A protein surface that mixes exposed hydrocarbon with charged and polar groups poses a double problem: a binder must cover the greasy parts closely while compensating any polar group it takes away from water. The site considered here, on a STAS/SEC14 domain-containing protein from the Bacteroidota/Chlorobiota group, was of this kind. All structures and changes in binding described below were predicted by computation, and none was measured.

The target sequence was: MKYRINFQISGDFLKVELSGNYPLDKFKEISGDIDKVIDENGISKVLVDLRSFEGRFGVFDGITHIENFREESKLLQFAILDMPMNKEKNDFFENASFNRGYKVLFFYSEIEAKKWLGVENAGEFERVLEKEY

The starting design, an 81-residue minibinder, was: SVREEARRRIRERYRQMLELMKEAHEEKEEIINRPGATEEEIEEAKEKFEEIEGELFEQFLRFVKRVKREARRKLREEEEQ

Modelled complex:
């Protein structure tokens, strides 16, 4: 089983690309890596691109993950780019995040995600982390 | 009110769904963490949990649709009086 994680930064914007297939119990580690990059680089806007990633949280694990978001993340915008077939569950996760004070939205168009984040004109990206497992 | 009762029913069903999912998750974890559990037994336990979770979520979504439909009907009936 093989998967890749790629982090790129432009100003205060972080783009996270996940691809492949991997055990979802490792996502706490990925979440920690995202938090570290956010803190070290003054990130305020995050795009997480899941379109090439095969694994998804089930409802229970997704709610548990949201319950473990750190308080500081309430100051950030998270756009999650996914496939339309996941919309029902994603709408559920949006509501759960909103009810807890987090700005998390799911998108099915990269253009719309970047528009919401206000990063349509993001400049040159710097790659800050790339992991393979 | 009609809307308040609908929200209450949805919240209670949501709580029940999560409680049942937690129980199924604990049963999965018990199997996975047994000494000597085979890869096949572990995978089967994960697949069974995913099936149960999916069914519970689908039941919840159908329940929400039904409750909202009933609430809309009751509100229309109240306006016609």
């Amino acid at each position: 089983m093989k998967y890749r994680i790629n982090f790129q930064i432009s100003g205060d914007f972080l783009k996270v690309e996940l691809s492949g297939n991997y055990p979802l119990d490792k996502f706490k580690e990925i979440s920690g890596d995202i938090d570290k990059v956010i803190d070290e680089n003054g990130i305020s806007k995050v795009l997480v691109d899941l379109r090439s990633f095969e694994g998804r949280f089930g409802v229970f694990d997704g709610i548990t993950h949201i319950e473990n978001f750190r308080e500081e993340s309430k100051l950030l915008q998270f756009a999650i780019l996914d496939m339309p077939m996941n919309k029902e569950k994603n709408d559920f996760f949006e509501n759960a995040s909103f009810n807890r004070g987090y700005k998390v939205l799911f998108f099915y168009s990269e253009i719309e995600a970047k528009k919401w984040l206000g990063v349509e004109n993001a400049g040159e990206f710097e790659r800050v982390l790339e992991k393979e497992y | 009110s009609v809307r308040e009762e609908a929200r209450r029913r949805i919240r209670e069903r949501y709580r029940q769904m999560l409680e049942l999912m937690k129980e199924a998750h604990e049963e999965k974890e018990e199997i996975i963490n047994r000494p000597g559990a085979t890869e096949e037994e572990i995978e089967e336990a994960k697949e069974k949990f995913e099936e149960i979770e999916g069914e519970l979520f689908e039941q919840f979504l159908r329940f929400v649709k039904r409750v909202k439909r009933e609430a809309r009907r009751k509100l229309r009936e109240e306006e016609e009086q």

The target presented helical residues V59, F60, I63, E88, K89 and F92, along with G58 in a loop. From the binder's first helix, Y14 and M17 lay against target F92, M21 against target V59 and F60, and K22 and H25 against target F60. The second helix contributed F49, E53, F57, L61 and the binder's own F60. Each variant made one swap in the working design, the best binder found up to that point.

Placed in the working design, F57→L appeared highly unfavorable to predicted binding. The phenylalanine on the second helix had spanned target V59, K89 and F92, whereas leucine reached only F92. Elsewhere, binder M21 lost touch with target F60, and binder Y14 gained a hydrogen bond to target R100. Leucine was probably too small to fill the ring's space, and F57 was retained.

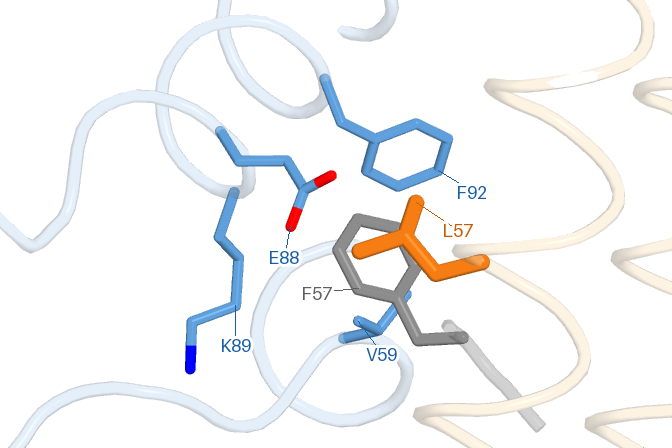
F57→L is shown beside target V59, E88, K89 and F92, with the old side chain gray, the new one orange and the target's residues blue. Only one of the repeated predictions is pictured each time, with dashes for its possible hydrogen bonds; the description keeps to bonds found in a majority of the models.

Engineered into the second helix, K65→R roughly preserved computed binding. The lysine had only grazed target E88, while arginine formed a salt bridge with it. An exposed ion pair may repay little more than the cost of shedding water, which would explain the lack of gain. The swap was not adopted.

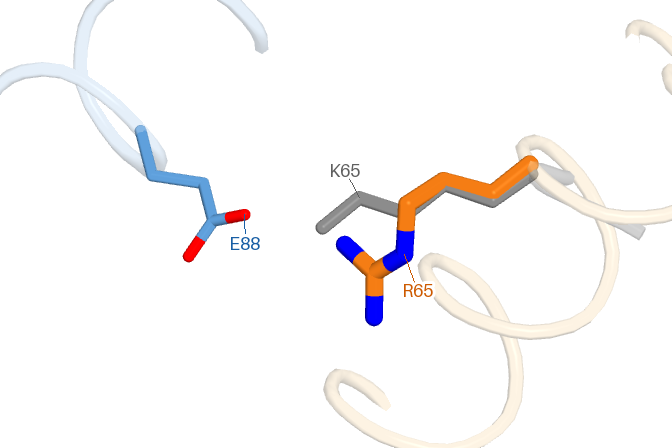
K65→R is shown with target E88.

The binder carrying L61→H was predicted to underperform the working design. Leucine, also on the second helix, had rested against target E88. Histidine kept that contact and added a hydrogen bond to it, and binder F57 came to touch E88 too. The new bond apparently did not make up for replacing an aliphatic side chain with a polar ring, so L61 stayed.

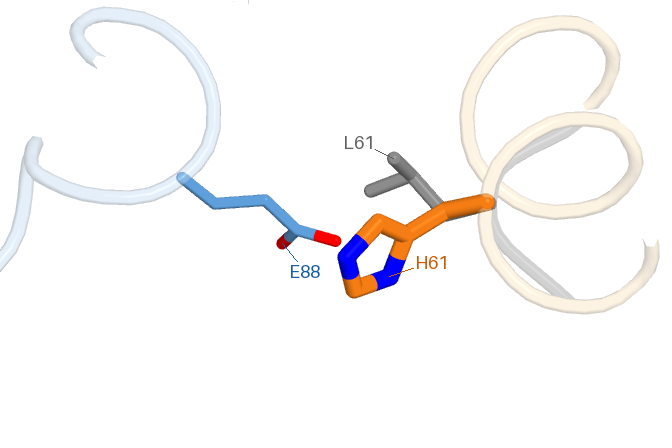
L61→H is shown with target E88.

The point to note about G54→A was that it left the modelled interaction essentially alone. Neither residue made a lasting contact with the target from this position on the second helix. Alanine generally suits a helix better than glycine, but no advantage emerged, and the glycine remained.

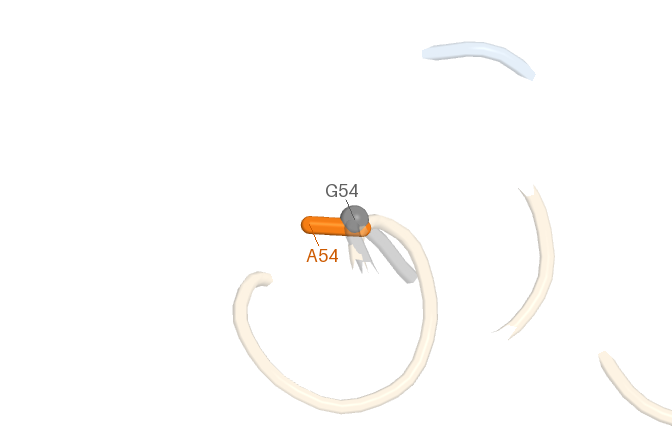
G54→A is shown with no target residue close enough to be drawn.

In the first helix, M21→Y seemed very unfavorable to predicted binding. Methionine had nestled against target V59 and F60, but with tyrosine the complex could not be modelled reliably. A bulky, rigid ring plausibly did not fit against this hydrophobic pair, and the variant was discarded.

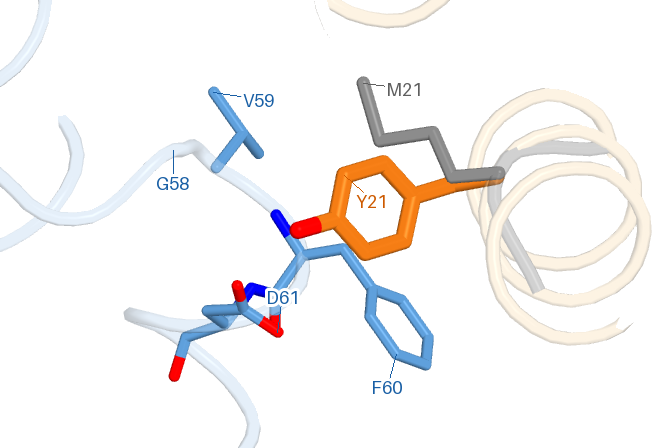
The M21→Y variant is laid onto the earlier design's pose, near target G58, V59, F60 and D61.

Introduced into the working design, F57→N greatly loosened computed binding. In place of phenylalanine's contacts with target V59, K89 and F92, there was no dependable binding arrangement at all. A small polar amide would be a poor cover for such a broad, largely nonpolar surface. The swap was dropped.

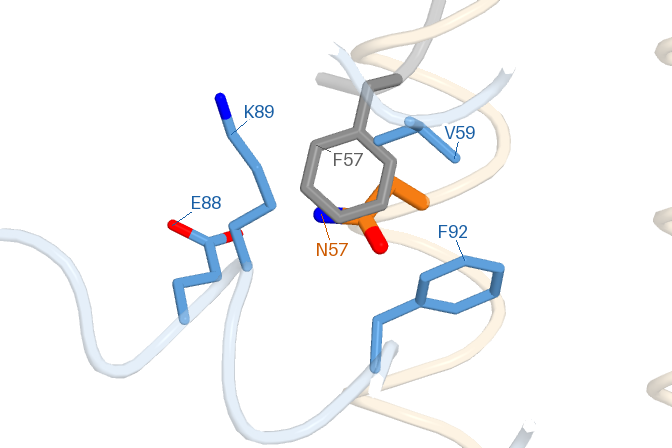
F57→N is shown with target V59, E88, K89 and F92.

The variant bearing L61→Y fell short of the working design in predicted binding. Tyrosine lay against target E88, as leucine had, and also hydrogen-bonded to it. This echoed the histidine result and suggested that a polar ring suited the position less well than an aliphatic chain. Leucine was again kept.

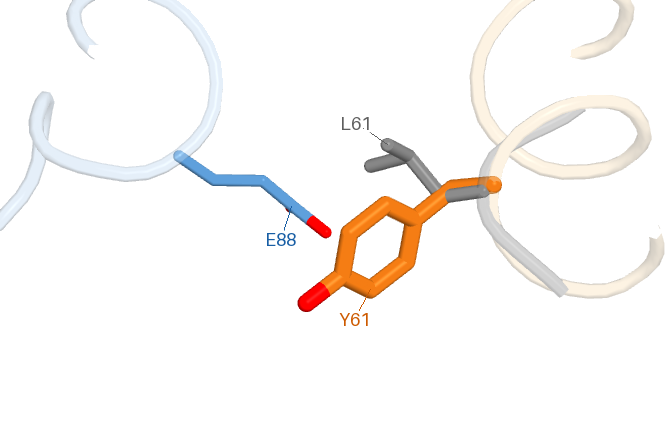
L61→Y is shown with target E88.

What mattered about E53→W was that it severely weakened the modelled interaction. From the second helix, the glutamate had fitted against target G58 and V59 and hydrogen-bonded to the backbone of target V59 and F60. Backbone NH groups at the start of a helix lack their usual partners and welcome a carboxylate, a role that an indole cannot fill. Tryptophan gave no trustworthy pose and was rejected.

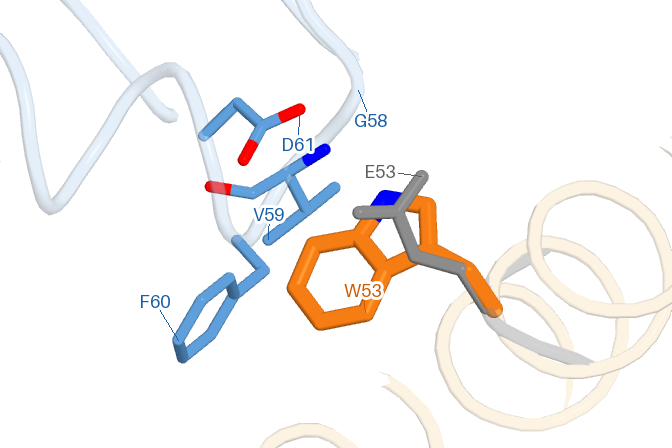
The E53→W variant is laid onto the earlier design's pose, near target G58, V59, F60 and D61.

At the same position, E53→Y also appeared strongly unfavorable to predicted binding. Glutamate's hold on the backbone of target V59 and F60 gave way to an uncertain placement of the binder. Tyrosine's hydroxyl can accept a hydrogen bond, but a neutral group on a large ring was presumably no substitute for a carboxylate. This swap too was set aside.

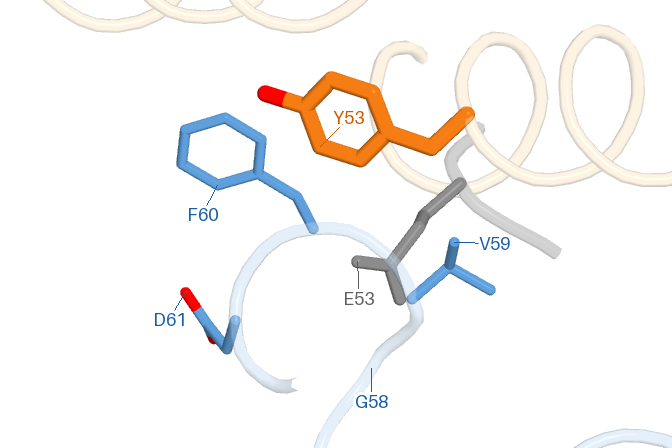
E53→Y is shown with target G58, V59, F60 and D61.

Built into the working design, F57→Y sharply loosened computed binding. Although the ring that had touched target V59, K89 and F92 gained only a hydroxyl, no convincing complex was obtained. Contacts could not reveal the cause, but the site may have had neither room nor a partner for that group. Phenylalanine remained.

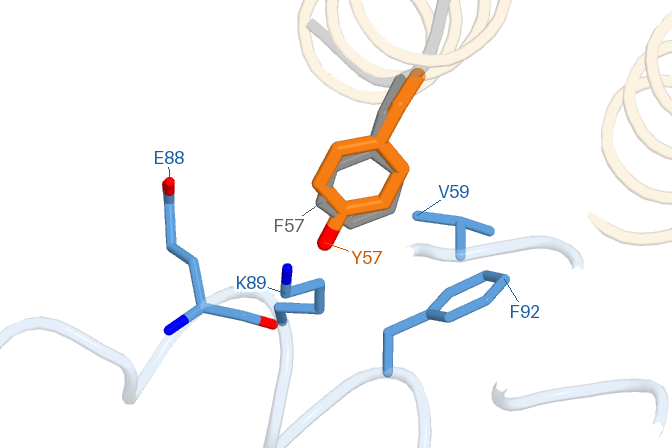
F57→Y is shown with target V59, E88, K89 and F92.

With H25→D in its first helix, the binder was predicted to bind less well than the working design. Both histidine and aspartate touched target F60, so the contacts alone did not explain the loss. A flat imidazole is probably a better neighbor for an aromatic ring than a small charged group is, and H25 was kept.

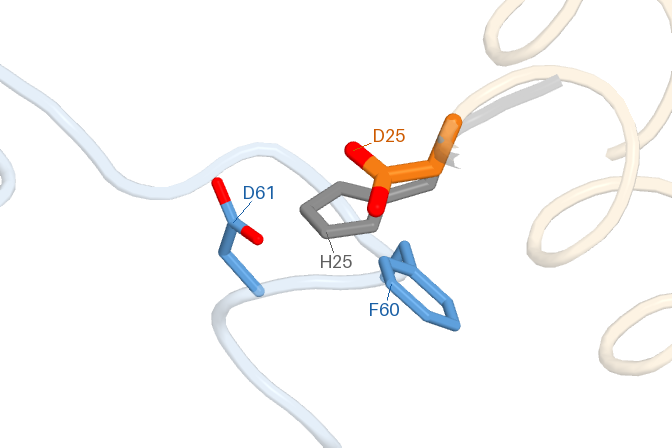
H25→D is shown with target F60 and D61.

The finding for H25→K was that it weakened the modelled interaction. Lysine maintained histidine's contact with target F60 and added a salt bridge to target D61. Since both charges had now fared worse, the likelier need at this position was a ring against target F60. The lysine was not carried forward.

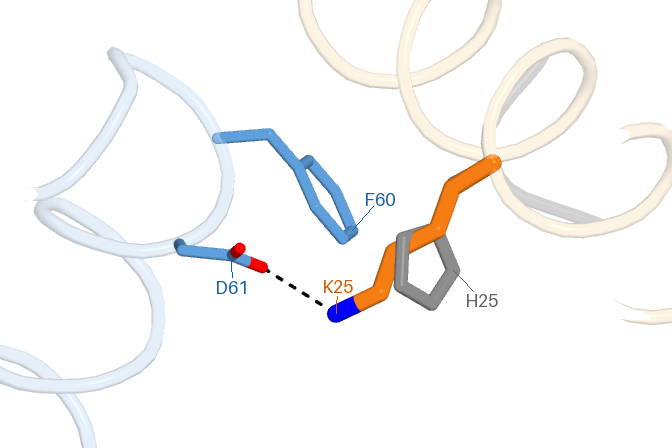
H25→K is shown with target F60 and D61.

Placed in the working design, E53→Q seemed highly unfavorable to predicted binding. Glutamine is nearly the same shape as the glutamate that had bonded to the backbone of target V59 and F60, yet it yielded no reliable pose. Bulk alone therefore could not account for the losses at this position, which pointed to the charged carboxylate itself. The variant was discarded.

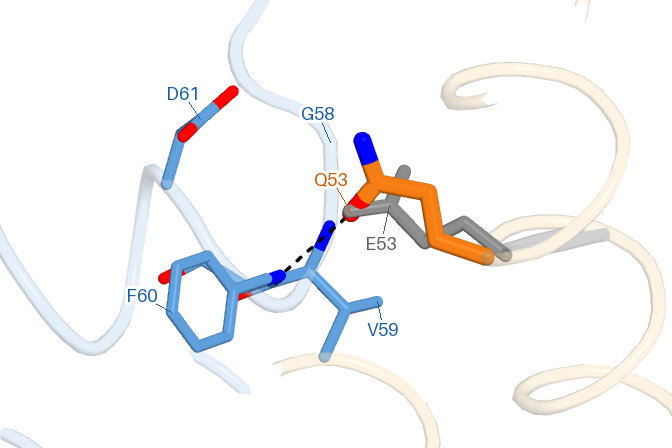
E53→Q is shown with target G58, V59, F60 and D61.

Engineered into the second helix, L61→M left computed binding about where it was. Methionine leaned on target E88 just as leucine had. Its acceptance, where histidine and tyrosine had lost ground, supported a preference for a nonpolar, nonaromatic side chain. With nothing gained, L61 stayed.

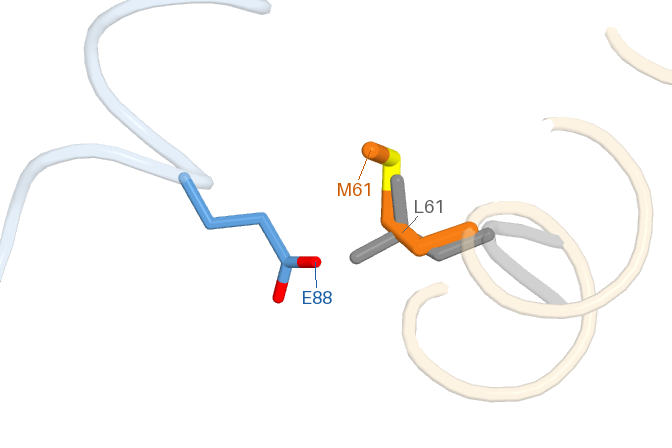
L61→M is shown with target E88.

The binder carrying M21→L was predicted to outperform the working design. Leucine only brushed target V59 and F60, where methionine had made fuller contact, so the contacts did not explain the gain. Leucine is compact and has less flexibility to lose on binding, which may have helped in a space that had not accepted tyrosine. This variant became the working design.

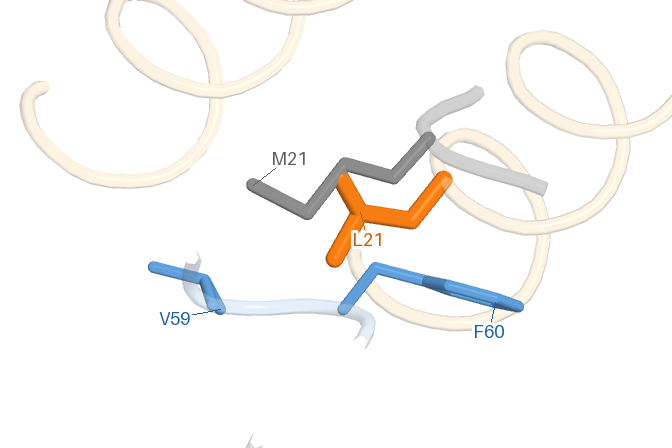
M21→L is shown with target V59 and F60.

The thing to know about E53→D, made in the design now containing L21, was that it strengthened the modelled interaction. Aspartate kept glutamate's contacts with target G58 and V59 and its hydrogen bonding to the backbone of target V59 and F60. Binder L21 now settled against target V59 and F60, while binder L18 lost a contact with target I63. The shorter side chain probably preserved the carboxylate that tryptophan, tyrosine and glutamine lacked while allowing a closer fit nearby. The swap was kept.

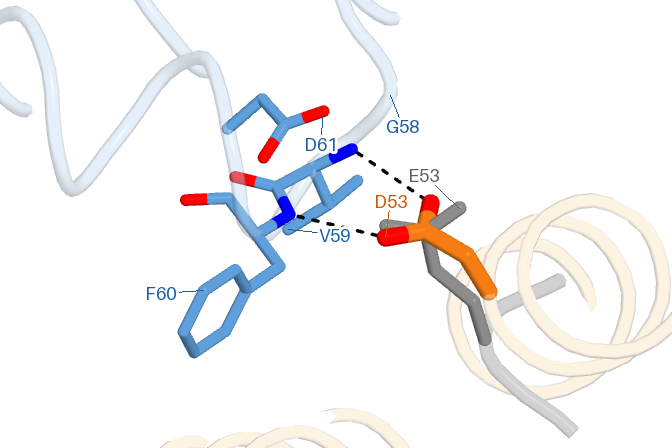
E53→D is shown with target G58, V59, F60 and D61.

The best design overall thus combined M21→L and E53→D. It was predicted to bind far better than the starting design, with a confidently modelled interface.

Its sequence was: SVREEARRRIRERYRQMLELLKEAHEEKEEIINRPGATEEEIEEAKEKFEEIDGELFEQFLRFVKRVKREARRKLREEEEQ

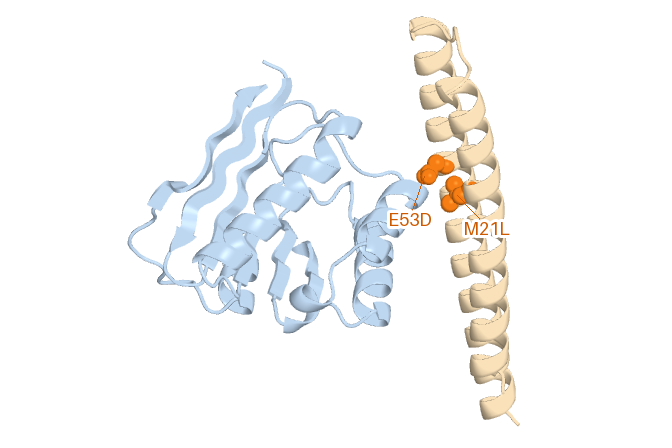
The whole final complex is shown with the target pale blue, the binder pale orange and the side chains that differ from the start as orange spheres.

For this target, the predictions favored a carboxylate at binder position 53, preferably aspartate, facing the backbone of target V59 and F60. Beside it they favored a compact hydrophobic leucine at 21, and a histidine at 25 against target F60. Position 57 called for phenylalanine, which in the final model spanned target V59, E88, K89 and F92, while 61 accepted leucine or methionine against target E88. Lysine or arginine served at 65, where the retained lysine ultimately formed a salt bridge with target E88, and glycine or alanine served at 54. Binder Y14, M17 and F60 covered target F92, and binder F49 touched target F60, although none of these was varied.

The predictions disfavored neutral replacements at 53, smaller or more polar residues at 57, tyrosine at 21, aspartate or lysine at 25, and polar rings at 61. An added hydrogen bond or salt bridge was not enough by itself to improve computed binding. The gains came from small changes of shape that kept each position's chemical character.